A binder at this site on Endonuclease III from Deferribacter had to satisfy several kinds of chemistry at once. Tryptophans, tyrosines and aliphatic side chains offered nonpolar surface to bury, but they lay among glutamates, lysines and asparagines, which are costly to take out of water unless they find a polar partner.

The target sequence was: MLNRLYNILFANYGDLNWWPAETPFEVCIGAILTQNTNWKNVEKAINNMKIKGVLSPKEILNTDLNVLKDLIKPAGFYNQKAERLQIFCNFIMNQLNGDILNLKKYSIHEARDKLLSLKGVGKETADSILLYALDFKIFVVDAYTMRLFRRYGIGYFDNYDKCQDFVHKDFHGELYDYKNFHACIVEICKTYCKKKPLCNICLLKKYCKKVLE

The starting binder was a 126-residue nanobody (VHH): QVQLVESGGGSVQAGGSLRLSCAASGNTSSVRVYGWFRQAPGKEREGVAALVVKFGNPYYADSVKGRFTVSLDNAKNTVYLQMNSLKPEDTALYYCAAFLPLSRPFSGLPENNEYWGQGTQVTVSA

A model of the two together, with the target as the first chain:
Amino acid sequence: MLNRLYNILFANYGDLNWWPAETPFEVCIGAILTQNTNWKNVEKAINNMKIKGVLSPKEILNTDLNVLKDLIKPAGFYNQKAERLQIFCNFIMNQLNGDILNLKKYSIHEARDKLLSLKGVGKETADSILLYALDFKIFVVDAYTMRLFRRYGIGYFDNYDKCQDFVHKDFHGELYDYKNFHACIVEICKTYCKKKPLCNICLLKKYCKKVLE
Amino acid sequence: QVQLVESGGGSVQAGGSLRLSCAASGNTSSVRVYGWFRQAPGKEREGVAALVVKFGNPYYADSVKGRFTVSLDNAKNTVYLQMNSLKPEDTALYYCAAFLPLSRPFSGLPENNEYWGQGTQVTVSA
Repeated sequence: MLNRLYNILFANYGDLNWWPAETPFEVCIGAILTQNTNWKNVEKAINNMKIKGVLSPKEILNTDLNVLKDLIKPAGFYNQKAERLQIFCNFIMNQLNGDILNLKKYSIHEARDKLLSLKGVGKETADSILLYALDFKIFVVDAYTMRLFRRYGIGYFDNYDKCQDFVHKDFHGELYDYKNFHACIVEICKTYCKKKPLCNICLLKKYCKKVLE
Repeated sequence: QVQLVESGGGSVQAGGSLRLSCAASGNTSSVRVYGWFRQAPGKEREGVAALVVKFGNPYYADSVKGRFTVSLDNAKNTVYLQMNSLKPEDTALYYCAAFLPLSRPFSGLPENNEYWGQGTQVTVSA
């Protein structure tokens, strides 16, 4: 079921390759900063941190808190986000010997549990880090995923874990396809399957059951 | 930023043809979807056609399928809407739109990724 949906999306969008970042650590910072803001604002904040030489676990922890808040101010909620960044970077320094890649030594479940234990790191953020920064084969579920699956007629999911379990059971693909399917879902939900959807010209129109309630 | 300028509107009798043009400028290499929309007097704006740029896949509203054709000339950055077998109910202000994929595969707050032209009037007399 999901593979047919993905094949239609792929036939239209191809490879979206949607996480342009220089390092796995930058992916992690982006995932935390993008909470309750848009990516354009996150890019500004990340660029500020790069210019100041602060984009590493050690440098974030050594940076004055008020300076860090100013650097990430474009992303909004900068008091909370600065705290979340410090917690995340402390985790890296104290448990991973300063390198986020050392999280790959653990099983996917252990790595996920460690990330979920961090204040300000929820399931979507944790799984985004696991998939996009660390190449664990785990699907990232979001509000777009649940909306599209309901409207298309795959099913109603009111729980992140149930939706993710369905994808892991029903979707057959490689690591690349996990990343690209998630990207395609976001893409169609930002273009066609919006809150007020453009169903009459939607690329899924022929196959979509249009379950809009 | 993408700028869109429509042209080619006008008056035609039922059964006639018109070709609308939409000249795109700016960051056109980033456009994922071009769309044609229309708004008749007293009605809500509705989608007419869309072109998914990557592989050139066109999609149409049922009311225009078989009569209208959307296409893109990459060399001129111009999107066309060929309208054949026009009917009085096709009378509307026609808009070109461009949709950019500015977001990551992450559910942050939505941002505006749509750019619109000023519109061009099409009038089809009985």

All structures and binding effects here were predicted by computation, and none was measured. Numbering is sequential along each chain and follows no antibody scheme.

In the starting model, the nanobody's third binding loop, CDR3, lay against target Trp18, Trp19, Trp39 and Glu124. CDR1 reached target Glu187, Thr191 and Tyr192, CDR2 gathered around target Asn12, and the framework met the target between Leu198 and Lys205. Each variant was made from the best design so far and compared with it.

## Variant 1: Positions 32, 104, 109 and 114

Arg32→Lys in CDR1 came with Arg104→Phe, Leu109→Ile and Glu114→Lys in CDR3. Arg32 and Glu114 had formed salt bridges with target Glu187 and Lys194, respectively. Arg104 had rested on target Trp19, Pro20 and Trp39, and Leu109 on target Asn36 and Thr37.

Predicted affinity was far lower, and the variant was dropped. No reliable binding geometry emerged. Reversing the charge opposite target Lys194 could have introduced repulsion, but that effect was not isolated.

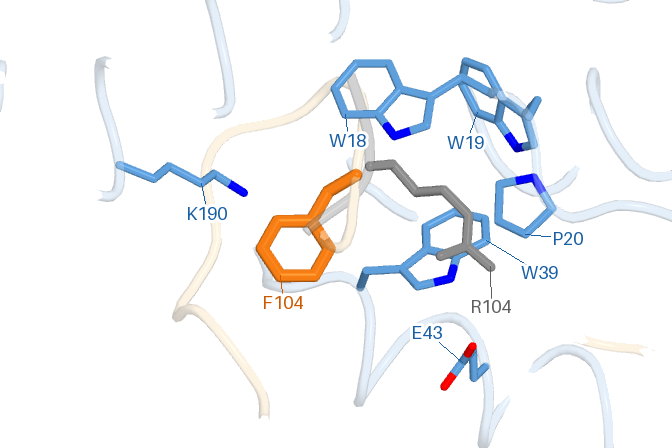
Arg104→Phe near target Trp19, Pro20 and Trp39, with the old side chain in gray, the new one in orange and target residues in blue. These views use one predicted model apiece and draw its polar contacts as dashes; a bond that most other predictions lack is treated as absent in the text.

## Variant 2: Threonine at 105

Pro105→Thr replaced a CDR3 residue that had nestled against target Trp18, Trp19, Tyr132 and His182, its backbone hydrogen-bonded to that histidine.

The modelled interface deteriorated sharply, so proline stayed. The nanobody could not be placed with confidence. Proline restricts the backbone and presents a compact nonpolar ring, and the more flexible, polar threonine may have sacrificed both properties.

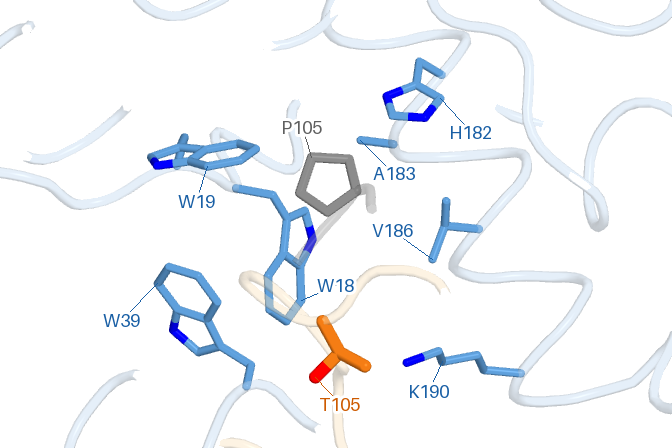
Pro105→Thr, overlaid on the earlier design's pose, near target Trp18, Trp19 and His182.

## Variant 3: Positions 52, 102, 104 and 109

Val52→Ala shortened a CDR2 side chain touching target Asn12 and Tyr13. In CDR3, Leu102→Val changed a residue that only grazed target Trp18, Arg104→Lys one lying on target Trp19, Pro20 and Trp39, and Leu109→Phe one beside target Asn36 and Thr37.

The modelled interaction got weaker, and none of these mutations was kept. Lys104 and Phe109 retained their predecessors' partners, while Val102 reached target Trp18, Val186, Glu187 and Lys190. However, Ala52 only brushed target Asn12, binder Pro105 lost its hydrogen bond, and binder Ser107 left target Tyr144. These scattered losses may have outweighed the gain.

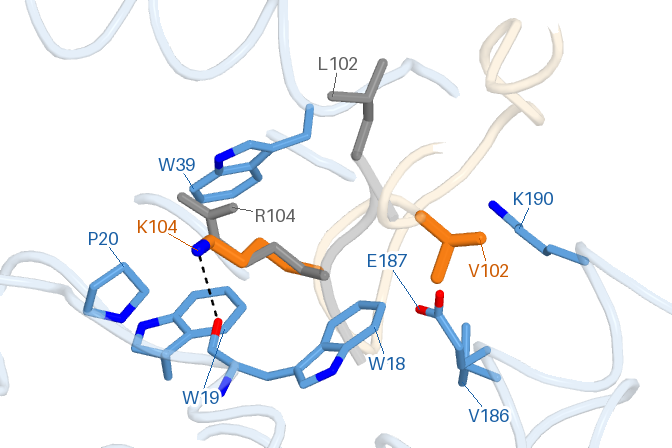
Arg104→Lys and Leu102→Val among target Trp18, Trp19, Trp39, Val186 and Lys190.

## Variant 4: Tyrosine at 105

Pro105→Tyr put a large aromatic group where the CDR3 proline had met target Trp18, Trp19, Tyr132 and His182.

The result was a much lower predicted affinity, and proline was retained. Tyrosine contacted only target Trp19. An aromatic neighbourhood does not necessarily welcome another aromatic ring, and this one probably needed proline's compact shape or its hold on the loop.

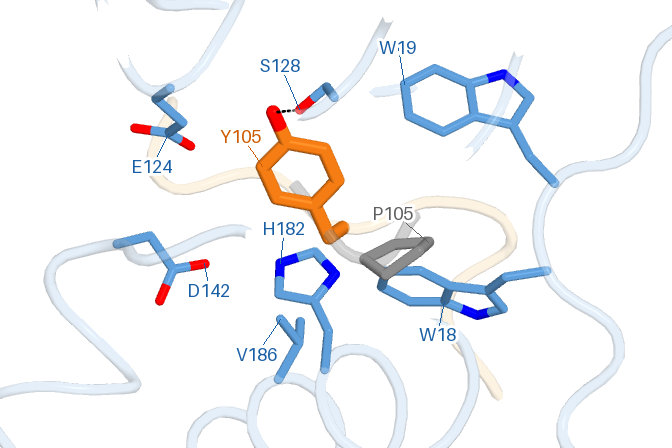
Pro105→Tyr with target Trp18, Trp19, Glu124 and His182.

## Variant 5: Positions 33, 50, 106 and 108

Val33→Ile in CDR1 and Ala50→Leu in CDR2 enlarged residues adjoining target Tyr192. In CDR3, Phe106→Met removed a ring touching target Trp19, Thr34, Glu124, Thr125 and Ser128, and Gly108→Leu added a side chain where glycine had skimmed target Thr37.

This combination made the modelled interaction far weaker and was discarded. No dependable contacts could be read. Added bulk may have crowded the interface, although no single mutation could be blamed.

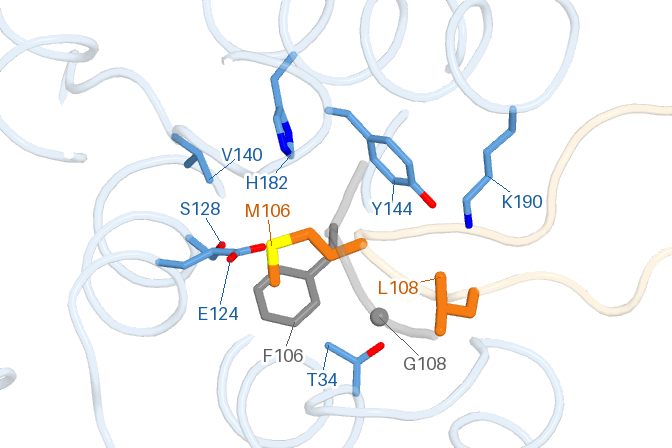
Phe106→Met and Gly108→Leu near target Thr34, Glu124, Ser128 and Tyr144.

## Variant 6: Positions 99, 102, 104 and 109

Phe99→Asn, Leu102→Met, Arg104→Lys and Leu109→His all fell in CDR3. The original residues had lain, in that order, against target Thr191, at the edge of Trp18, across Trp19, Pro20 and Trp39, and beside Asn36 and Thr37.

The modelled interface deteriorated severely, leaving the starting design in place. The variant's position on the target was uncertain. Exchanging phenylalanine and leucine for polar residues might have cost nonpolar burial, but there were no trustworthy contacts to show it.

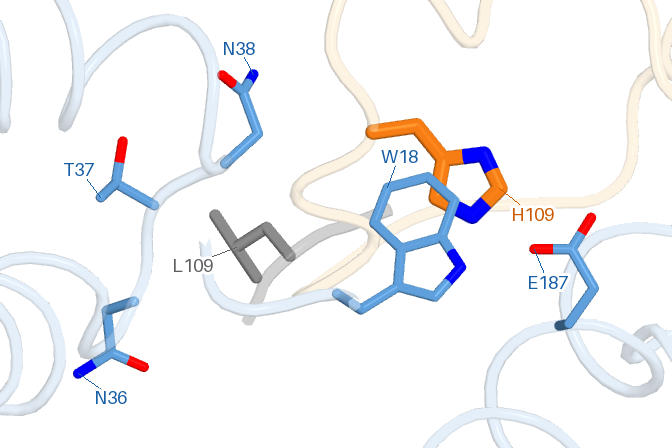
Leu109→His, superimposed on the earlier design's pose, beside target Asn36, Thr37 and Asn38.

## Variant 7: Positions 32, 55, 104 and 105

Arg32→Tyr replaced the CDR1 salt-bridge partner of target Glu187, and Phe55→Met the CDR2 ring covering target Ala11, Asn12 and Gly14. Arg104→Leu and Pro105→Phe altered neighbouring CDR3 residues that both touched target Trp19.

Predicted affinity came out far lower, and the set was rejected. The model settled on no convincing arrangement. Since replacing binder Pro105 alone had been so damaging, its loss may have been sufficient here.

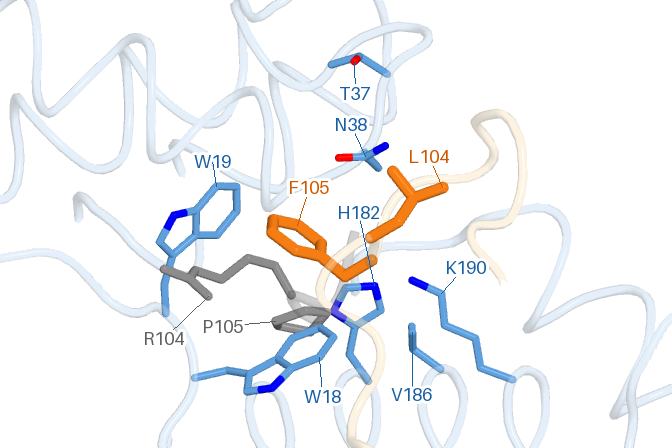
Pro105→Phe and Arg104→Leu with target Trp18, Trp19, His182 and Val186.

## Variant 8: Positions 103, 104, 106 and 107

Ser103→Phe, Arg104→Pro, Phe106→His and Ser107→Gly rewrote CDR3 on both sides of Pro105. Ser103 had only brushed target Trp18, Val186 and Lys190, while Arg104 had covered target Trp19, Pro20 and Trp39. Phe106 had sat among target Trp19, Thr34, Glu124 and their neighbours, and Ser107 had hydrogen-bonded to that glutamate.

The modelled interface improved, and this became the best design so far. Phe103 spread over target Trp18, Trp19, Pro20 and Trp39, and Pro104 met target Trp19, Thr34 and Trp39. His106 touched target Thr34 and Glu124, while Gly107 formed a backbone-to-backbone hydrogen bond with target Asn36. Binder Pro105 lost its bond to target His182, which was evidently dispensable here. Fuller coverage of the tryptophans and a loop stiffened by adjacent prolines were plausible reasons, but the credit belonged to the whole set.

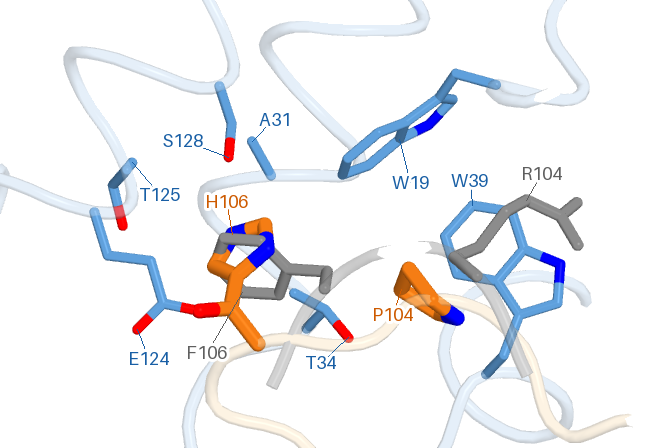
Phe106→His and Arg104→Pro among target Trp19, Thr34, Trp39 and Glu124.

## Variant 9: Aspartate at 111

Glu111→Asp shortened an acidic CDR3 side chain that had leaned on target Asn38.

Predicted affinity was essentially unchanged, so glutamate stayed. Aspartate kept that contact and added a salt bridge to target Lys190. The new ion pair may have done little more than repay the cost of displacing water from its charges.

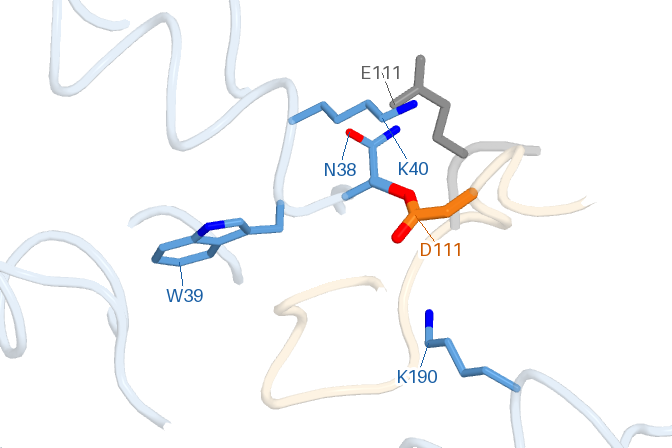
Glu111→Asp beside target Asn38, Trp39, Lys40 and Lys190.

## Variant 10: Isoleucine at 52

Val52→Ile added a carbon to the CDR2 residue resting on target Asn12 and Tyr13.

The modelled interaction was about as strong as before, and valine was kept. Isoleucine held both contacts and reached target Leu203, while binder Pro104 lost touch with target Trp19. The gain and loss may have cancelled.

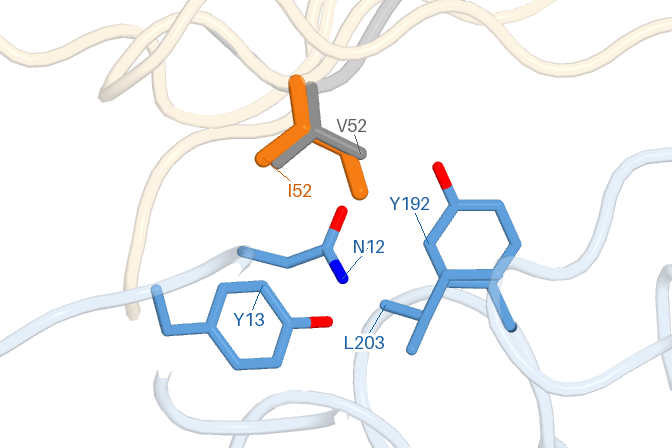
Val52→Ile near target Asn12, Tyr13, Tyr192 and Leu203.

## Variant 11: Arginine at 99

Phe99→Arg introduced a positive charge in CDR3, where the ring had lain against target Thr191 and Leu198.

A far weaker modelled interaction followed, so phenylalanine remained. The complex was too uncertain to interpret. Arginine probably suited this partly nonpolar patch poorly, and nearby target Lys190 and Lys194 could have repelled it.

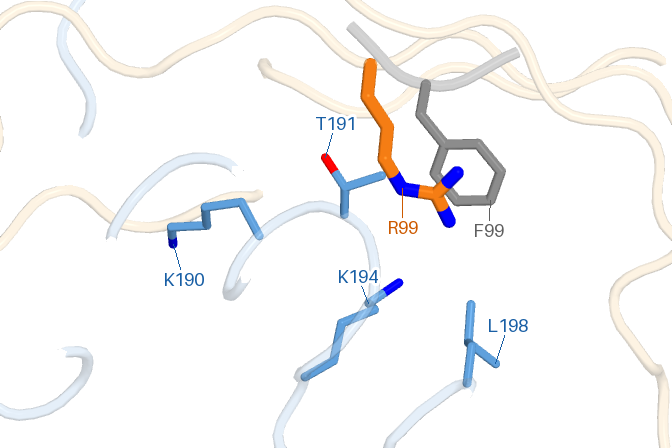
Phe99→Arg with target Lys190, Thr191, Lys194 and Leu198.

## Variant 12: Alanine at 102

Leu102→Ala trimmed a CDR3 side chain that, in the best design so far, rested against target Lys190.

Predicted affinity was higher, and the mutation was carried forward with those of variant 8. Alanine touched target Val186, Glu187 and Lys190, and its backbone hydrogen-bonded to Glu187, although binder Phe103 lost contact with target Trp18. The smaller side chain probably let the loop settle closer to this target helix, so that removing atoms created contacts.

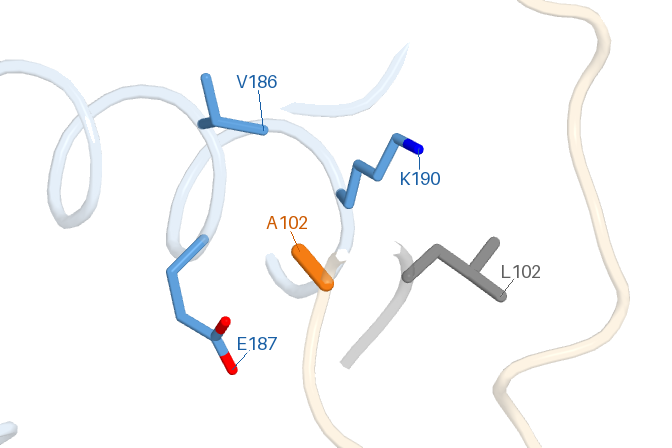
Leu102→Ala beside target Val186, Glu187 and Lys190.

## Variant 13: Positions 55, 102, 104 and 114

Phe55→Leu in CDR2 accompanied Ala102→Leu, Pro104→His and Glu114→Arg in CDR3. Phe55 had covered target Ala11, Asn12 and Gly14, and Ala102 had adjoined the target helix at Glu187. Pro104 by then touched target Trp18, Trp19, Pro20 and Trp39, while Glu114 paired with target Lys194.

The modelled interface deteriorated greatly, and the variant was set aside. No credible placement was found. Restoring leucine undid a favorable mutation, and a positive charge again replaced the partner of target Lys194, so both could have contributed.

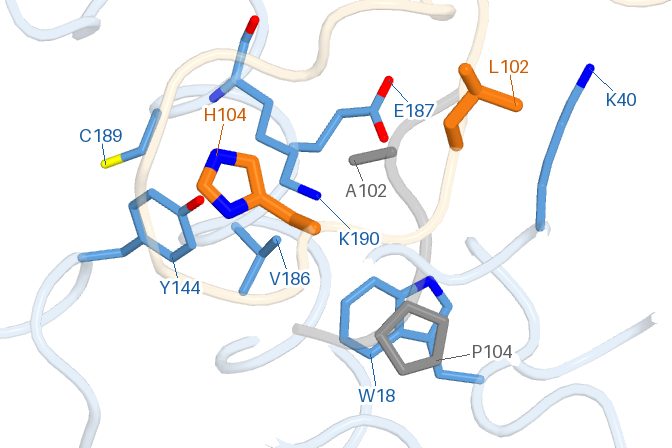
Pro104→His and Ala102→Leu, overlaid on the earlier design's pose, near target Trp18, Val186, Glu187 and Lys190.

## Variant 14: Positions 55, 59, 102 and 104

Phe55→Tyr and Tyr59→Lys changed CDR2 residues flanking target Asn12, to which Tyr59 had hydrogen-bonded while also touching target Leu203. In CDR3, Ala102→Tyr enlarged the residue beside target Glu187, and Pro104→Leu replaced the ring lying on the target's tryptophans.

With predicted affinity much lower, the best design so far stood. The binding geometry was unresolved, leaving the cause open. Crowding at binder position 102, a looser loop and loss of the Tyr59 hydrogen bond were all candidates.

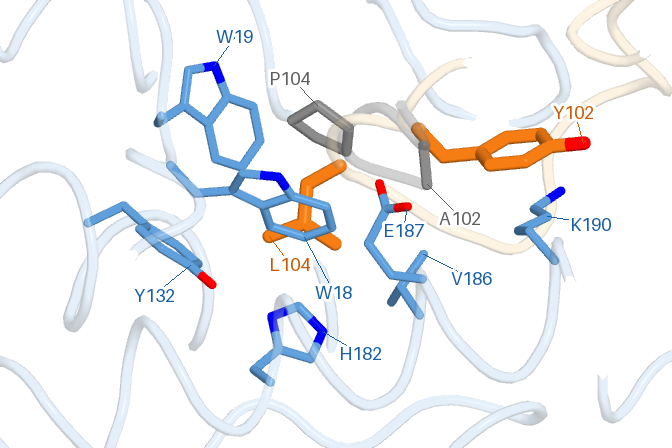
Pro104→Leu and Ala102→Tyr with target Trp18, Trp19, Val186 and Glu187.

## Variant 15: Phenylalanine at 57

Asn57→Phe replaced a CDR2 amide that had hydrogen-bonded to target Asn12 and to the backbone of target Ala11.

The modelled interaction weakened, and asparagine was retained. Phenylalanine still touched target Asn12 but made neither hydrogen bond, which likely explained part of the decline. CDR3 contacts also shifted: Phe103 regained target Trp18, Pro104 left target Pro20, and Glu111 lost both its contact with target Asn38 and its hydrogen bond to the backbone of target Trp39.

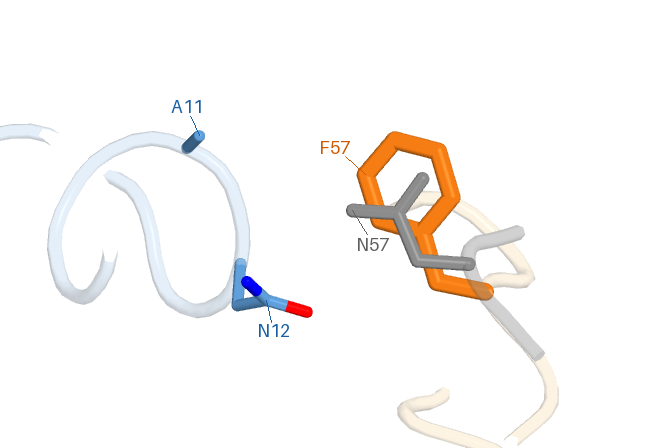
Asn57→Phe beside target Ala11 and Asn12.

## Variant 16: Lysine at 102

Ala102→Lys placed a long, charged side chain in CDR3 where alanine had fitted against target Val186, Glu187 and Lys190.

Predicted affinity was drastically lower, so alanine stayed. The model gave no reliable view of the new contacts. Although target Glu187 offered an opposite charge, lysine may have been too long for a close approach or been repelled by target Lys190.

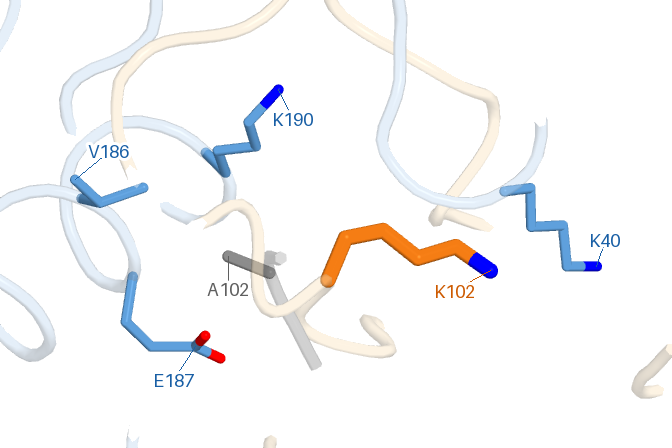
Ala102→Lys near target Lys40, Val186, Glu187 and Lys190.

## Variant 17: Aspartate at 57

Asn57→Asp exchanged the CDR2 amide bonded to target Ala11 and Asn12 for a carboxylate of nearly the same shape.

The modelled interface deteriorated steeply, and the mutation was not adopted. The nanobody's placement was too doubtful to reveal contacts. Like phenylalanine, aspartate cannot donate a side-chain hydrogen bond, and burying its charge may have imposed a further penalty.

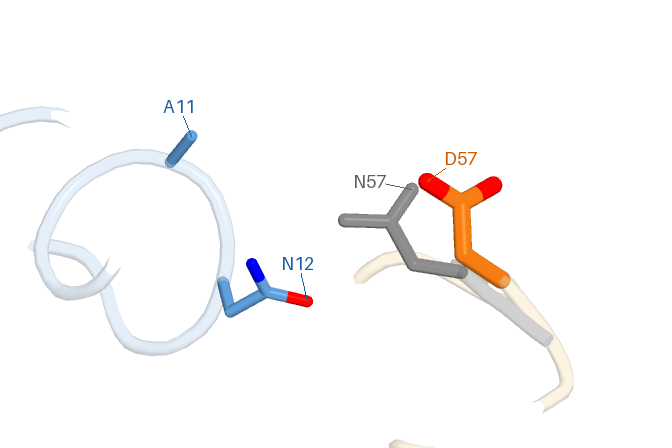
Asn57→Asp beside target Ala11 and Asn12.

## The resulting design

The best design overall was variant 12: QVQLVESGGGSVQAGGSLRLSCAASGNTSSVRVYGWFRQAPGKEREGVAALVVKFGNPYYADSVKGRFTVSLDNAKNTVYLQMNSLKPEDTALYYCAAFLPAFPPHGGLPENNEYWGQGTQVTVSA

It carried Leu102→Ala, Ser103→Phe, Arg104→Pro, Phe106→His and Ser107→Gly, all in CDR3. Its predicted affinity was far higher than that of the starting nanobody, and its interface was modelled with confidence.

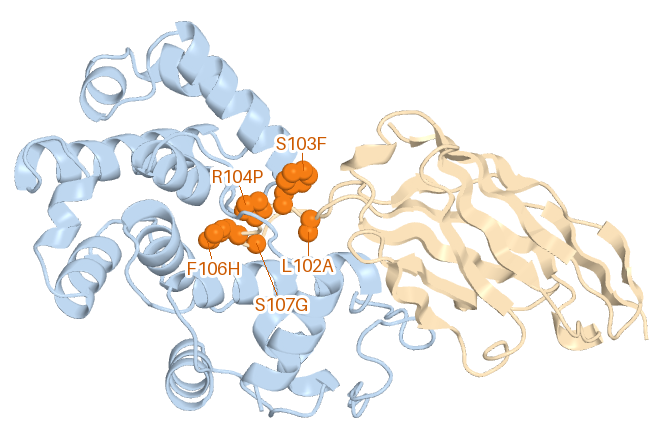
The whole final complex, with the target in pale blue, the binder in pale orange and side chains that differ from the start as orange spheres.

## What this target wanted from a binder

The predictions favored a compact, probably rigid CDR3. That meant a small residue at 102 against target Val186, Glu187 and Lys190, and proline at 105 beside target Trp18, both supported by single mutations. Phe103 and Pro104 on the target's tryptophan patch, His106 near target Glu124, and Gly107 were favored as a group.

Elsewhere, the models preferred a neutral, hydrogen-bonding amide at binder position 57 and an aromatic ring over a positive charge at 99. Position 52 accepted valine or isoleucine, and 111 either acidic residue. Binder Phe55 and Tyr59 around target Asn12 persisted, as did salt bridges from binder Arg32, Asp62 and Glu114 to target Glu187, Lys205 and Lys194, although none was tested alone.

The predictions argued against replacing binder Pro105 or Asn57, against positive charge at 99 or 102, and against bulk at 102. They favored a close fit that preserved the hydrogen bonds around target Asn12, whereas an extra salt bridge or nonpolar contact was not enough by itself.